Researcher: The target is a bacterial ATP-binding protein, or possibly one domain of it: MGMAANEIERRILKALPDAIVEIRDLAGDGDHYAATVTSEAFRGKTRVQQHQMVNAAFGEDMGTVLHSLALQTKAPD

The starting binder is an antibody Fv: VH: QVQLVQSGAEVKKPGASVKVSCKASGYTFTTFRLNWVRQAPGQGLEWMGEIKPVLGFTYYDEKFQGRVTMTRDTSISTAYMELSRLRSDDTAVYYCARADKPYTRSLAYWGQGTTVTVSS VL: DIQMTQSPSFLSASVGDRVTITCRASQSIRRYLAWYQQKPEKAPKRLIYKANTLQSGVPSRFSGSGSGTEFTLTISSLQPEDFATYYCQQGFRLLLTFGQGTKLEIK

The predicted pose of the binder on its target:
Amino acid sequence: MGMAANEIERRILKALPDAIVEIRDLAGDGDHYAATVTSEAFRGKTRVQQHQMVNAAFGEDMGTVLHSLALQTKAPD
Amino acid sequence: QVQLVQSGAEVKKPGASVKVSCKASGYTFTTFRLNWVRQAPGQGLEWMGEIKPVLGFTYYDEKFQGRVTMTRDTSISTAYMELSRLRSDDTAVYYCARADKPYTRSLAYWGQGTTVTVSS
Amino acid sequence: DIQMTQSPSFLSASVGDRVTITCRASQSIRRYLAWYQQKPEKAPKRLIYKANTLQSGVPSRFSGSGSGTEFTLTISSLQPEDFATYYCQQGFRLLLTFGQGTKLEIK
Repeated sequence: MGMAANEIERRILKALPDAIVEIRDLAGDGDHYAATVTSEAFRGKTRVQQHQMVNAAFGEDMGTVLHSLALQTKAPD
Repeated sequence: QVQLVQSGAEVKKPGASVKVSCKASGYTFTTFRLNWVRQAPGQGLEWMGEIKPVLGFTYYDEKFQGRVTMTRDTSISTAYMELSRLRSDDTAVYYCARADKPYTRSLAYWGQGTTVTVSS
Repeated sequence: DIQMTQSPSFLSASVGDRVTITCRASQSIRRYLAWYQQKPEKAPKRLIYKANTLQSGVPSRFSGSGSGTEFTLTISSLQPEDFATYYCQQGFRLLLTFGQGTKLEIK
């Protein structure tokens, strides 16, 4: 069984404490998620940098316990 | 138009549990976090936690971890806060509250409050 | 946790006075600060968010300023209906935290 969605959010919030995270279960299967992450830390960063910042919250769990996490990242208005 | 209407006052004995409801209207229930804030008599505001209704995710203040459970029923646009093993110092007004935008954490809309009295 | 410290705890002023309430955060919250007004037996009402953005429907005599760790709420000309308790709140990160409150009494 993959990482629970609430653990995904908790990990992101640990790395980016100001973040607002919106998670959807894409297939209803508890394994494939989409996350929209909004944080001031993303301001002035490229999309690649922003995604790297989020992926760092999962470390070695990316690609093993967490199979699919589609990301959308942005700075707050 | 956005409304948060809470359940009525409760009187409980120490050791019991209380479950407060918060019925939302005037917006798409699943797009916003709901927050629970309490206020003991003569005291300030104390954030208890939040629930994100889509998948039911919760985040609690450590002070309440293990005693509080926040849930929702999306079919009736209602959130719930249950506090167990009540003590006299849990006597307070309990509010549900919501931000005006999904990406903010300040609370634009508040329920009317639910008074919970814990006495022996 | 980010601790929020308000001063003063109590304030007595006359109608027409300029009133200032301060709020200090234990670490930077940038501009993610809100101010609330609470009257007896009522839910809090948000007055200001993002440090200086006035909530729609709030009188223009209310204003906010500050960023980082130091913030102020100003009422430029105090009215009788402004008797209330005022709270600051950081919305930068979880856990959400409030100041202790400032009770404003009209002389």

Where is the site?

Modeller: It spans a helix carrying Glu9, Arg10 and Leu13, the loop and strand from Pro17 to Val21, and nearby Glu40. Target residues have no prefix, H: and L: mark the binder's heavy and light chains, and numbering is sequential along each chain. All structures and binding effects are computed, with no experimental test.

Researcher: What does glutamine in place of H:Tyr59, in CDR-H2, do?

Modeller: Predicted binding is reduced. The tyrosine rests against Leu13, whereas the variant cannot be placed reliably. A polar amide probably covers that hydrophobic side chain less well.

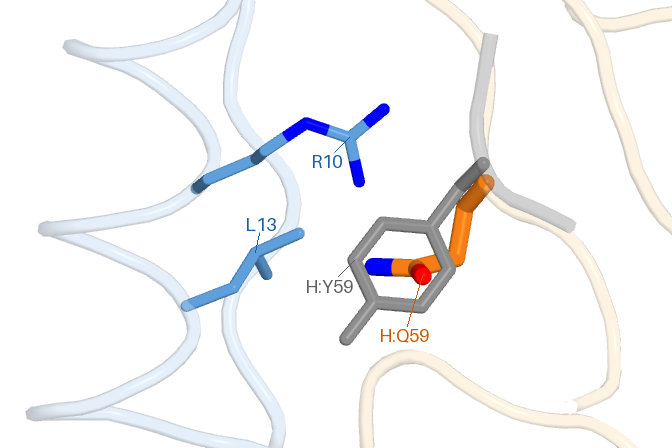
Glutamine (orange) in place of H:Tyr59 (gray), overlaid on the earlier pose, with target Arg10 and Leu13 (blue). Only one of the repeated predictions is pictured each time, with dashes for its possible hydrogen bonds; the discussion ignores those that don't recur across predictions.

Researcher: And tyrosine in place of L:Arg30, in CDR-L1?

Modeller: Computed binding goes up, making this the working design. Both residues lie against Glu40, where a ring may fit better. Elsewhere, L:Tyr32 reaches Pro76 and H:Glu50 no longer sits near the like-charged Glu9, although L:Arg31 approaches Arg43 and H:Leu55 leaves Ile23.

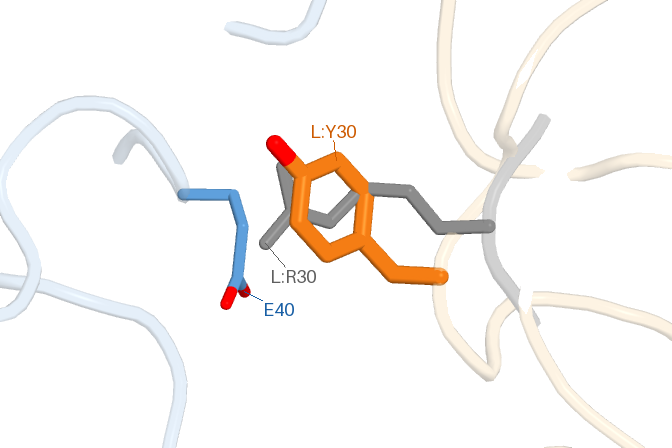
Tyrosine in place of L:Arg30, beside Glu40.

Researcher: What about lysine in place of both H:Tyr59 and H:Arg105?

Modeller: Predicted affinity decreases sharply. H:Arg105, in CDR-H3, hydrogen-bonds to the backbone of Asp18 and Ala19 and leans on Ile20, while H:Tyr59 covers Leu13. The variant has no dependable pose, and the two effects cannot be separated.

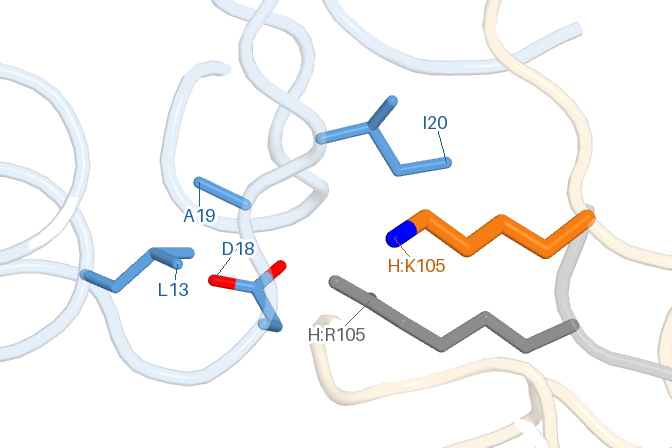
Lysine in place of H:Arg105, with Leu13, Asp18, Ala19 and Ile20.

Researcher: Tyrosine in place of L:Phe92, in CDR-L3?

Modeller: That is predicted to be about neutral, so phenylalanine stays. Either ring sits against Asp18, and the hydroxyl finds no new partner.

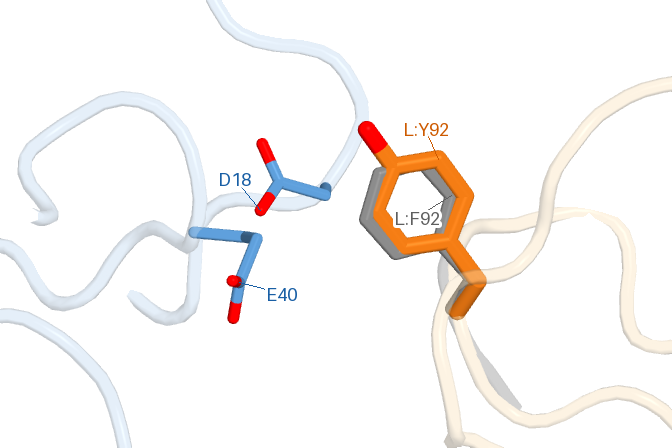
Tyrosine in place of L:Phe92, with Asp18 and Glu40.

Researcher: How does glutamate in place of L:Tyr32, in CDR-L1, fare?

Modeller: Computed binding goes down steeply. The tyrosine hydrogen-bonds to Glu40 and packs against it and Pro76. The variant's placement is uncertain, but losing the ring and bringing two negative charges together could explain the drop.

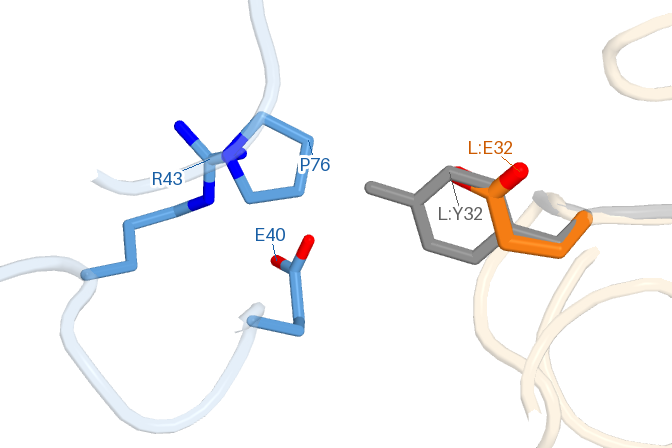
Glutamate in place of L:Tyr32, overlaid on the earlier pose, with Glu40, Arg43 and Pro76.

Researcher: In CDR-H2, what about glutamate in place of H:Lys52 with tyrosine in place of H:Phe57?

Modeller: The pair is predicted to be deleterious. Glutamate loses the lysine's salt bridge to Glu9 and hydrogen bond to the Val21 backbone. Tyrosine keeps the packing against Ala5 and Asn6 and hydrogen-bonds to Glu9. The binder also shifts: H:Arg33 pairs with Glu9, but H:Tyr59 leaves Leu13 and L:Tyr30 leaves Glu40. The gains apparently fail to offset the losses.

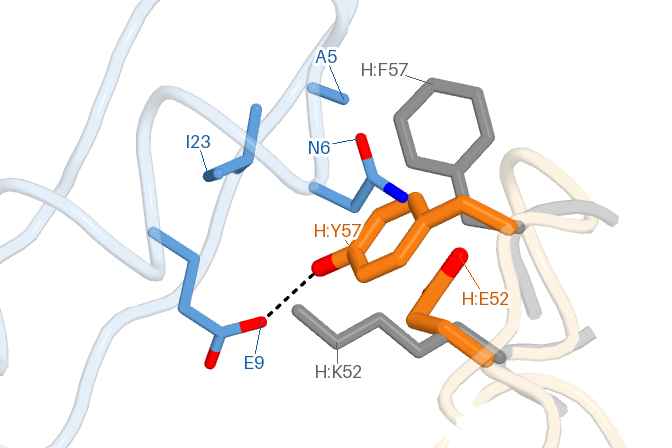
Glutamate in place of H:Lys52 and tyrosine in place of H:Phe57, the earlier binder overlaid on the new pose, with Ala5, Asn6, Glu9 and Ile23.

Researcher: Histidine in place of L:Tyr30?

Modeller: Predicted binding is essentially unchanged, and tyrosine is retained. Histidine also lies against Glu40, suggesting that either flat ring serves.

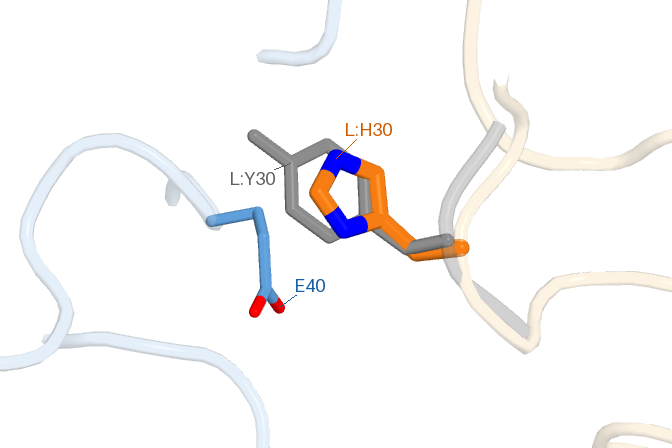
Histidine in place of L:Tyr30, beside Glu40.

Researcher: What comes of asparagine in place of L:Lys50 with leucine in place of L:Arg93?

Modeller: Predicted affinity decreases. The CDR-L2 lysine only grazes Asp77, while the CDR-L3 arginine lies along Pro17 and Asp18. The variant's geometry is too uncertain to show which mutation matters.

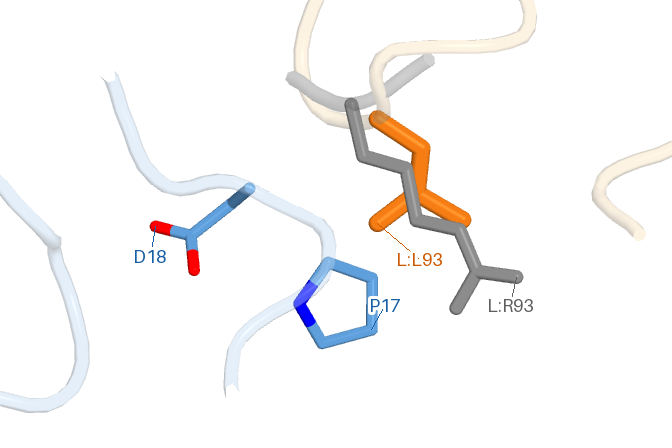
Leucine in place of L:Arg93, with Pro17 and Asp18.

Researcher: And serine in place of H:Tyr103 with isoleucine in place of L:Arg93?

Modeller: Predicted binding is improved, and both enter the working design. Isoleucine keeps the contacts with Pro17 and Asp18, and its hydrocarbon may suit the proline ring. The CDR-H3 serine, like the tyrosine, merely brushes the target, while H:Lys101 gains a salt bridge to Asp77. Neither mutation can be credited alone.

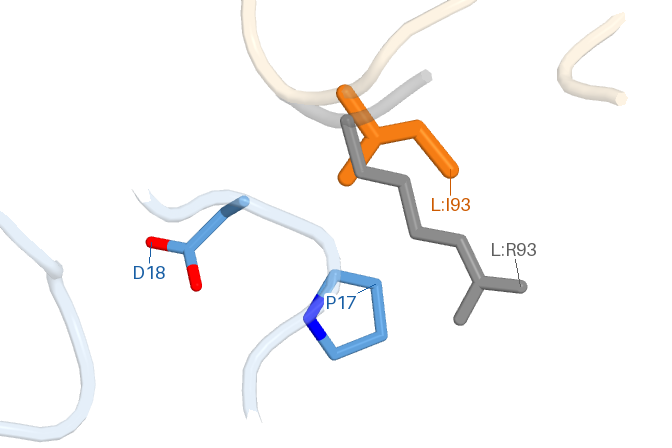
Isoleucine in place of L:Arg93, with Pro17 and Asp18.

Researcher: Leucine in place of H:Arg105?

Modeller: It is predicted to be strongly deleterious. No reliable pose emerges, probably because leucine's side chain cannot donate arginine's hydrogen bonds to the Asp18 and Ala19 backbone.

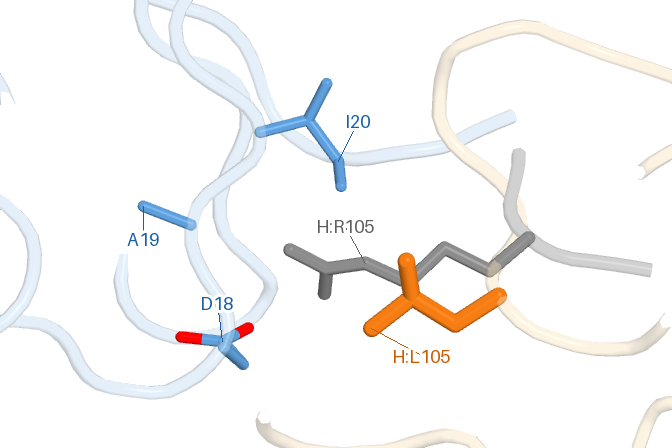
Leucine in place of H:Arg105, with Asp18, Ala19 and Ile20.

Researcher: What does tyrosine in place of L:Phe92 do in this working design?

Modeller: Computed binding again stays about level. Both rings meet Asp18, as they do with the earlier neighbour, so phenylalanine remains.

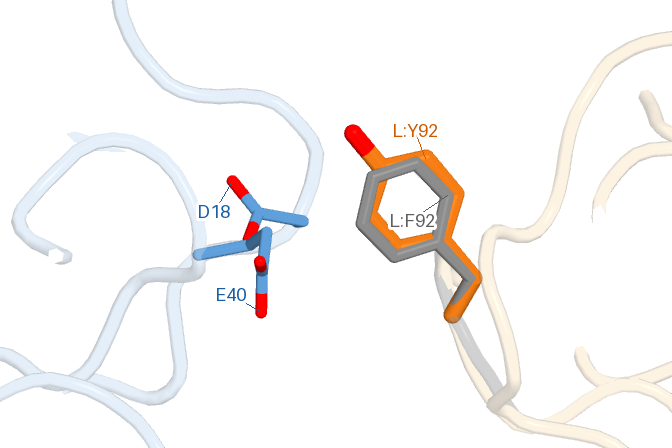
Tyrosine in place of L:Phe92, near Asp18 and Glu40.

Researcher: Tryptophan in place of L:Leu94, in CDR-L3?

Modeller: Predicted affinity increases, and the mutation is kept. Leucine makes no consistent contact, whereas tryptophan covers Leu13 and Pro17, and its backbone hydrogen-bonds to that of Pro17. The larger ring seems to reach hydrophobic surface that leucine misses. H:Phe57 and H:Tyr59 also gain helix contacts, though the Asp77 salt bridge and some packing against Ile20 and Pro76 disappear.

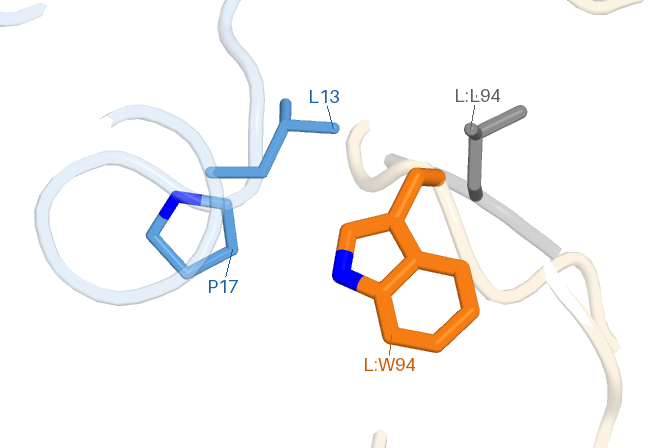
Tryptophan in place of L:Leu94, with Leu13 and Pro17.

Researcher: How about threonine in place of L:Tyr32?

Modeller: Predicted binding is reduced. The hydrogen bond and packing with Glu40 both vanish. Threonine has a hydroxyl too, but is probably too short to deliver it.

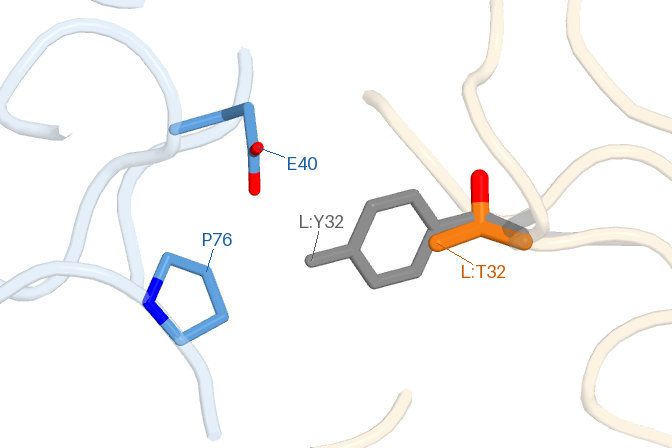
Threonine in place of L:Tyr32, with Glu40 and Pro76.

Researcher: And asparagine in place of H:Arg33, in CDR-H1, with arginine in place of L:Tyr32?

Modeller: Computed binding goes down. Despite its complementary charge, the new arginine only skims Glu40 and Pro76, without tyrosine's hydrogen bond. Asparagine gives up a faint contact with Ile20, and H:Lys52 loses its bond to Val21. Either mutation could contribute.

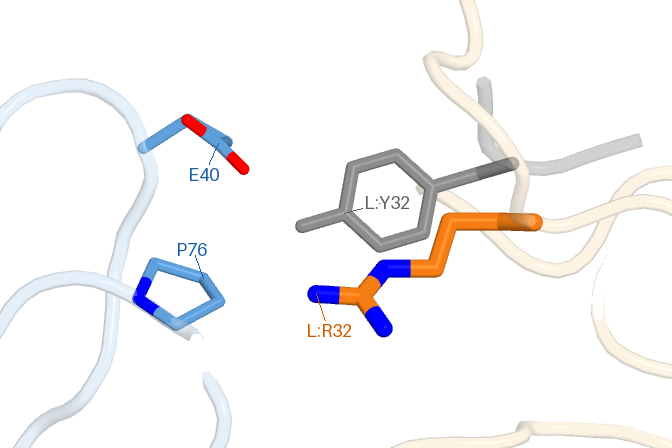
Arginine in place of L:Tyr32, with Glu40 and Pro76.

Researcher: Lysine in place of L:Ile93?

Modeller: Predicted affinity decreases greatly. Lysine keeps the contact with Pro17 but loses Asp18. That hardly explains so large a drop, and neither does charge alone, since arginine here reaches both.

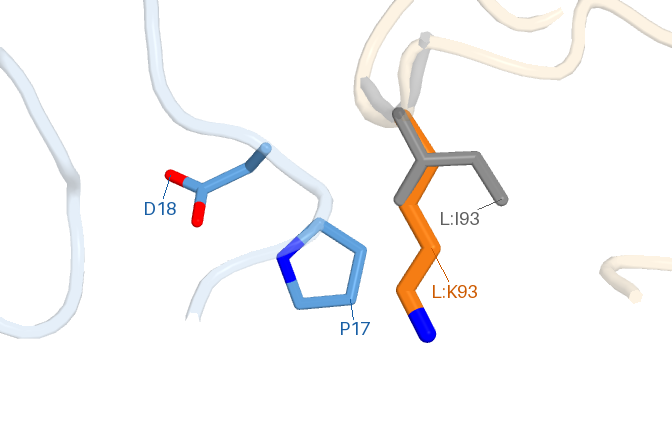
Lysine in place of L:Ile93, with Pro17 and Asp18.

Researcher: Which design ranks highest overall?

Modeller: The one with serine in place of H:Tyr103, tyrosine in place of L:Arg30, isoleucine in place of L:Arg93 and tryptophan in place of L:Leu94. Its interface is confidently modelled, and predicted binding is greatly improved over the start.

Its sequence is: VH: QVQLVQSGAEVKKPGASVKVSCKASGYTFTTFRLNWVRQAPGQGLEWMGEIKPVLGFTYYDEKFQGRVTMTRDTSISTAYMELSRLRSDDTAVYYCARADKPSTRSLAYWGQGTTVTVSS VL: DIQMTQSPSFLSASVGDRVTITCRASQSIYRYLAWYQQKPEKAPKRLIYKANTLQSGVPSRFSGSGSGTEFTLTISSLQPEDFATYYCQQGFIWLLTFGQGTKLEIK

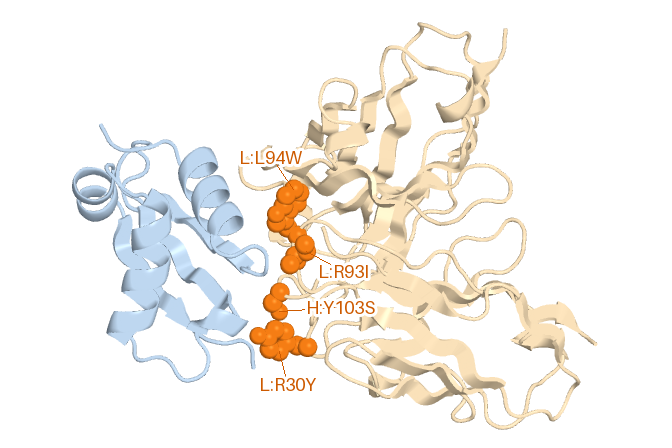
The final complex, with the target pale blue, the binder pale orange and mutated side chains as orange spheres.

Researcher: What does this target want from a binder?

Modeller: The predictions favor aromatic side chains along the helix: H:Phe57 over Ala5, Asn6 and Glu9, H:Tyr59 over Glu9, Arg10 and Leu13, and L:Trp94 across Leu13 and Pro17. They favor positively charged donors where they meet exposed backbone: H:Arg105 at Asp18 and Ala19, and H:Lys52 at Val21, where it also pairs with Glu9. Glu40 is best served by the ring and hydroxyl of L:Tyr32, and isoleucine suits L:93. There is latitude for tyrosine or histidine at L:30, and phenylalanine or tyrosine at L:92.

They disfavor short or acidic residues at L:32, glutamine at H:59, leucine at H:105 and lysine at L:93. A nearby target carboxylate is not, by itself, a reason to add positive charge.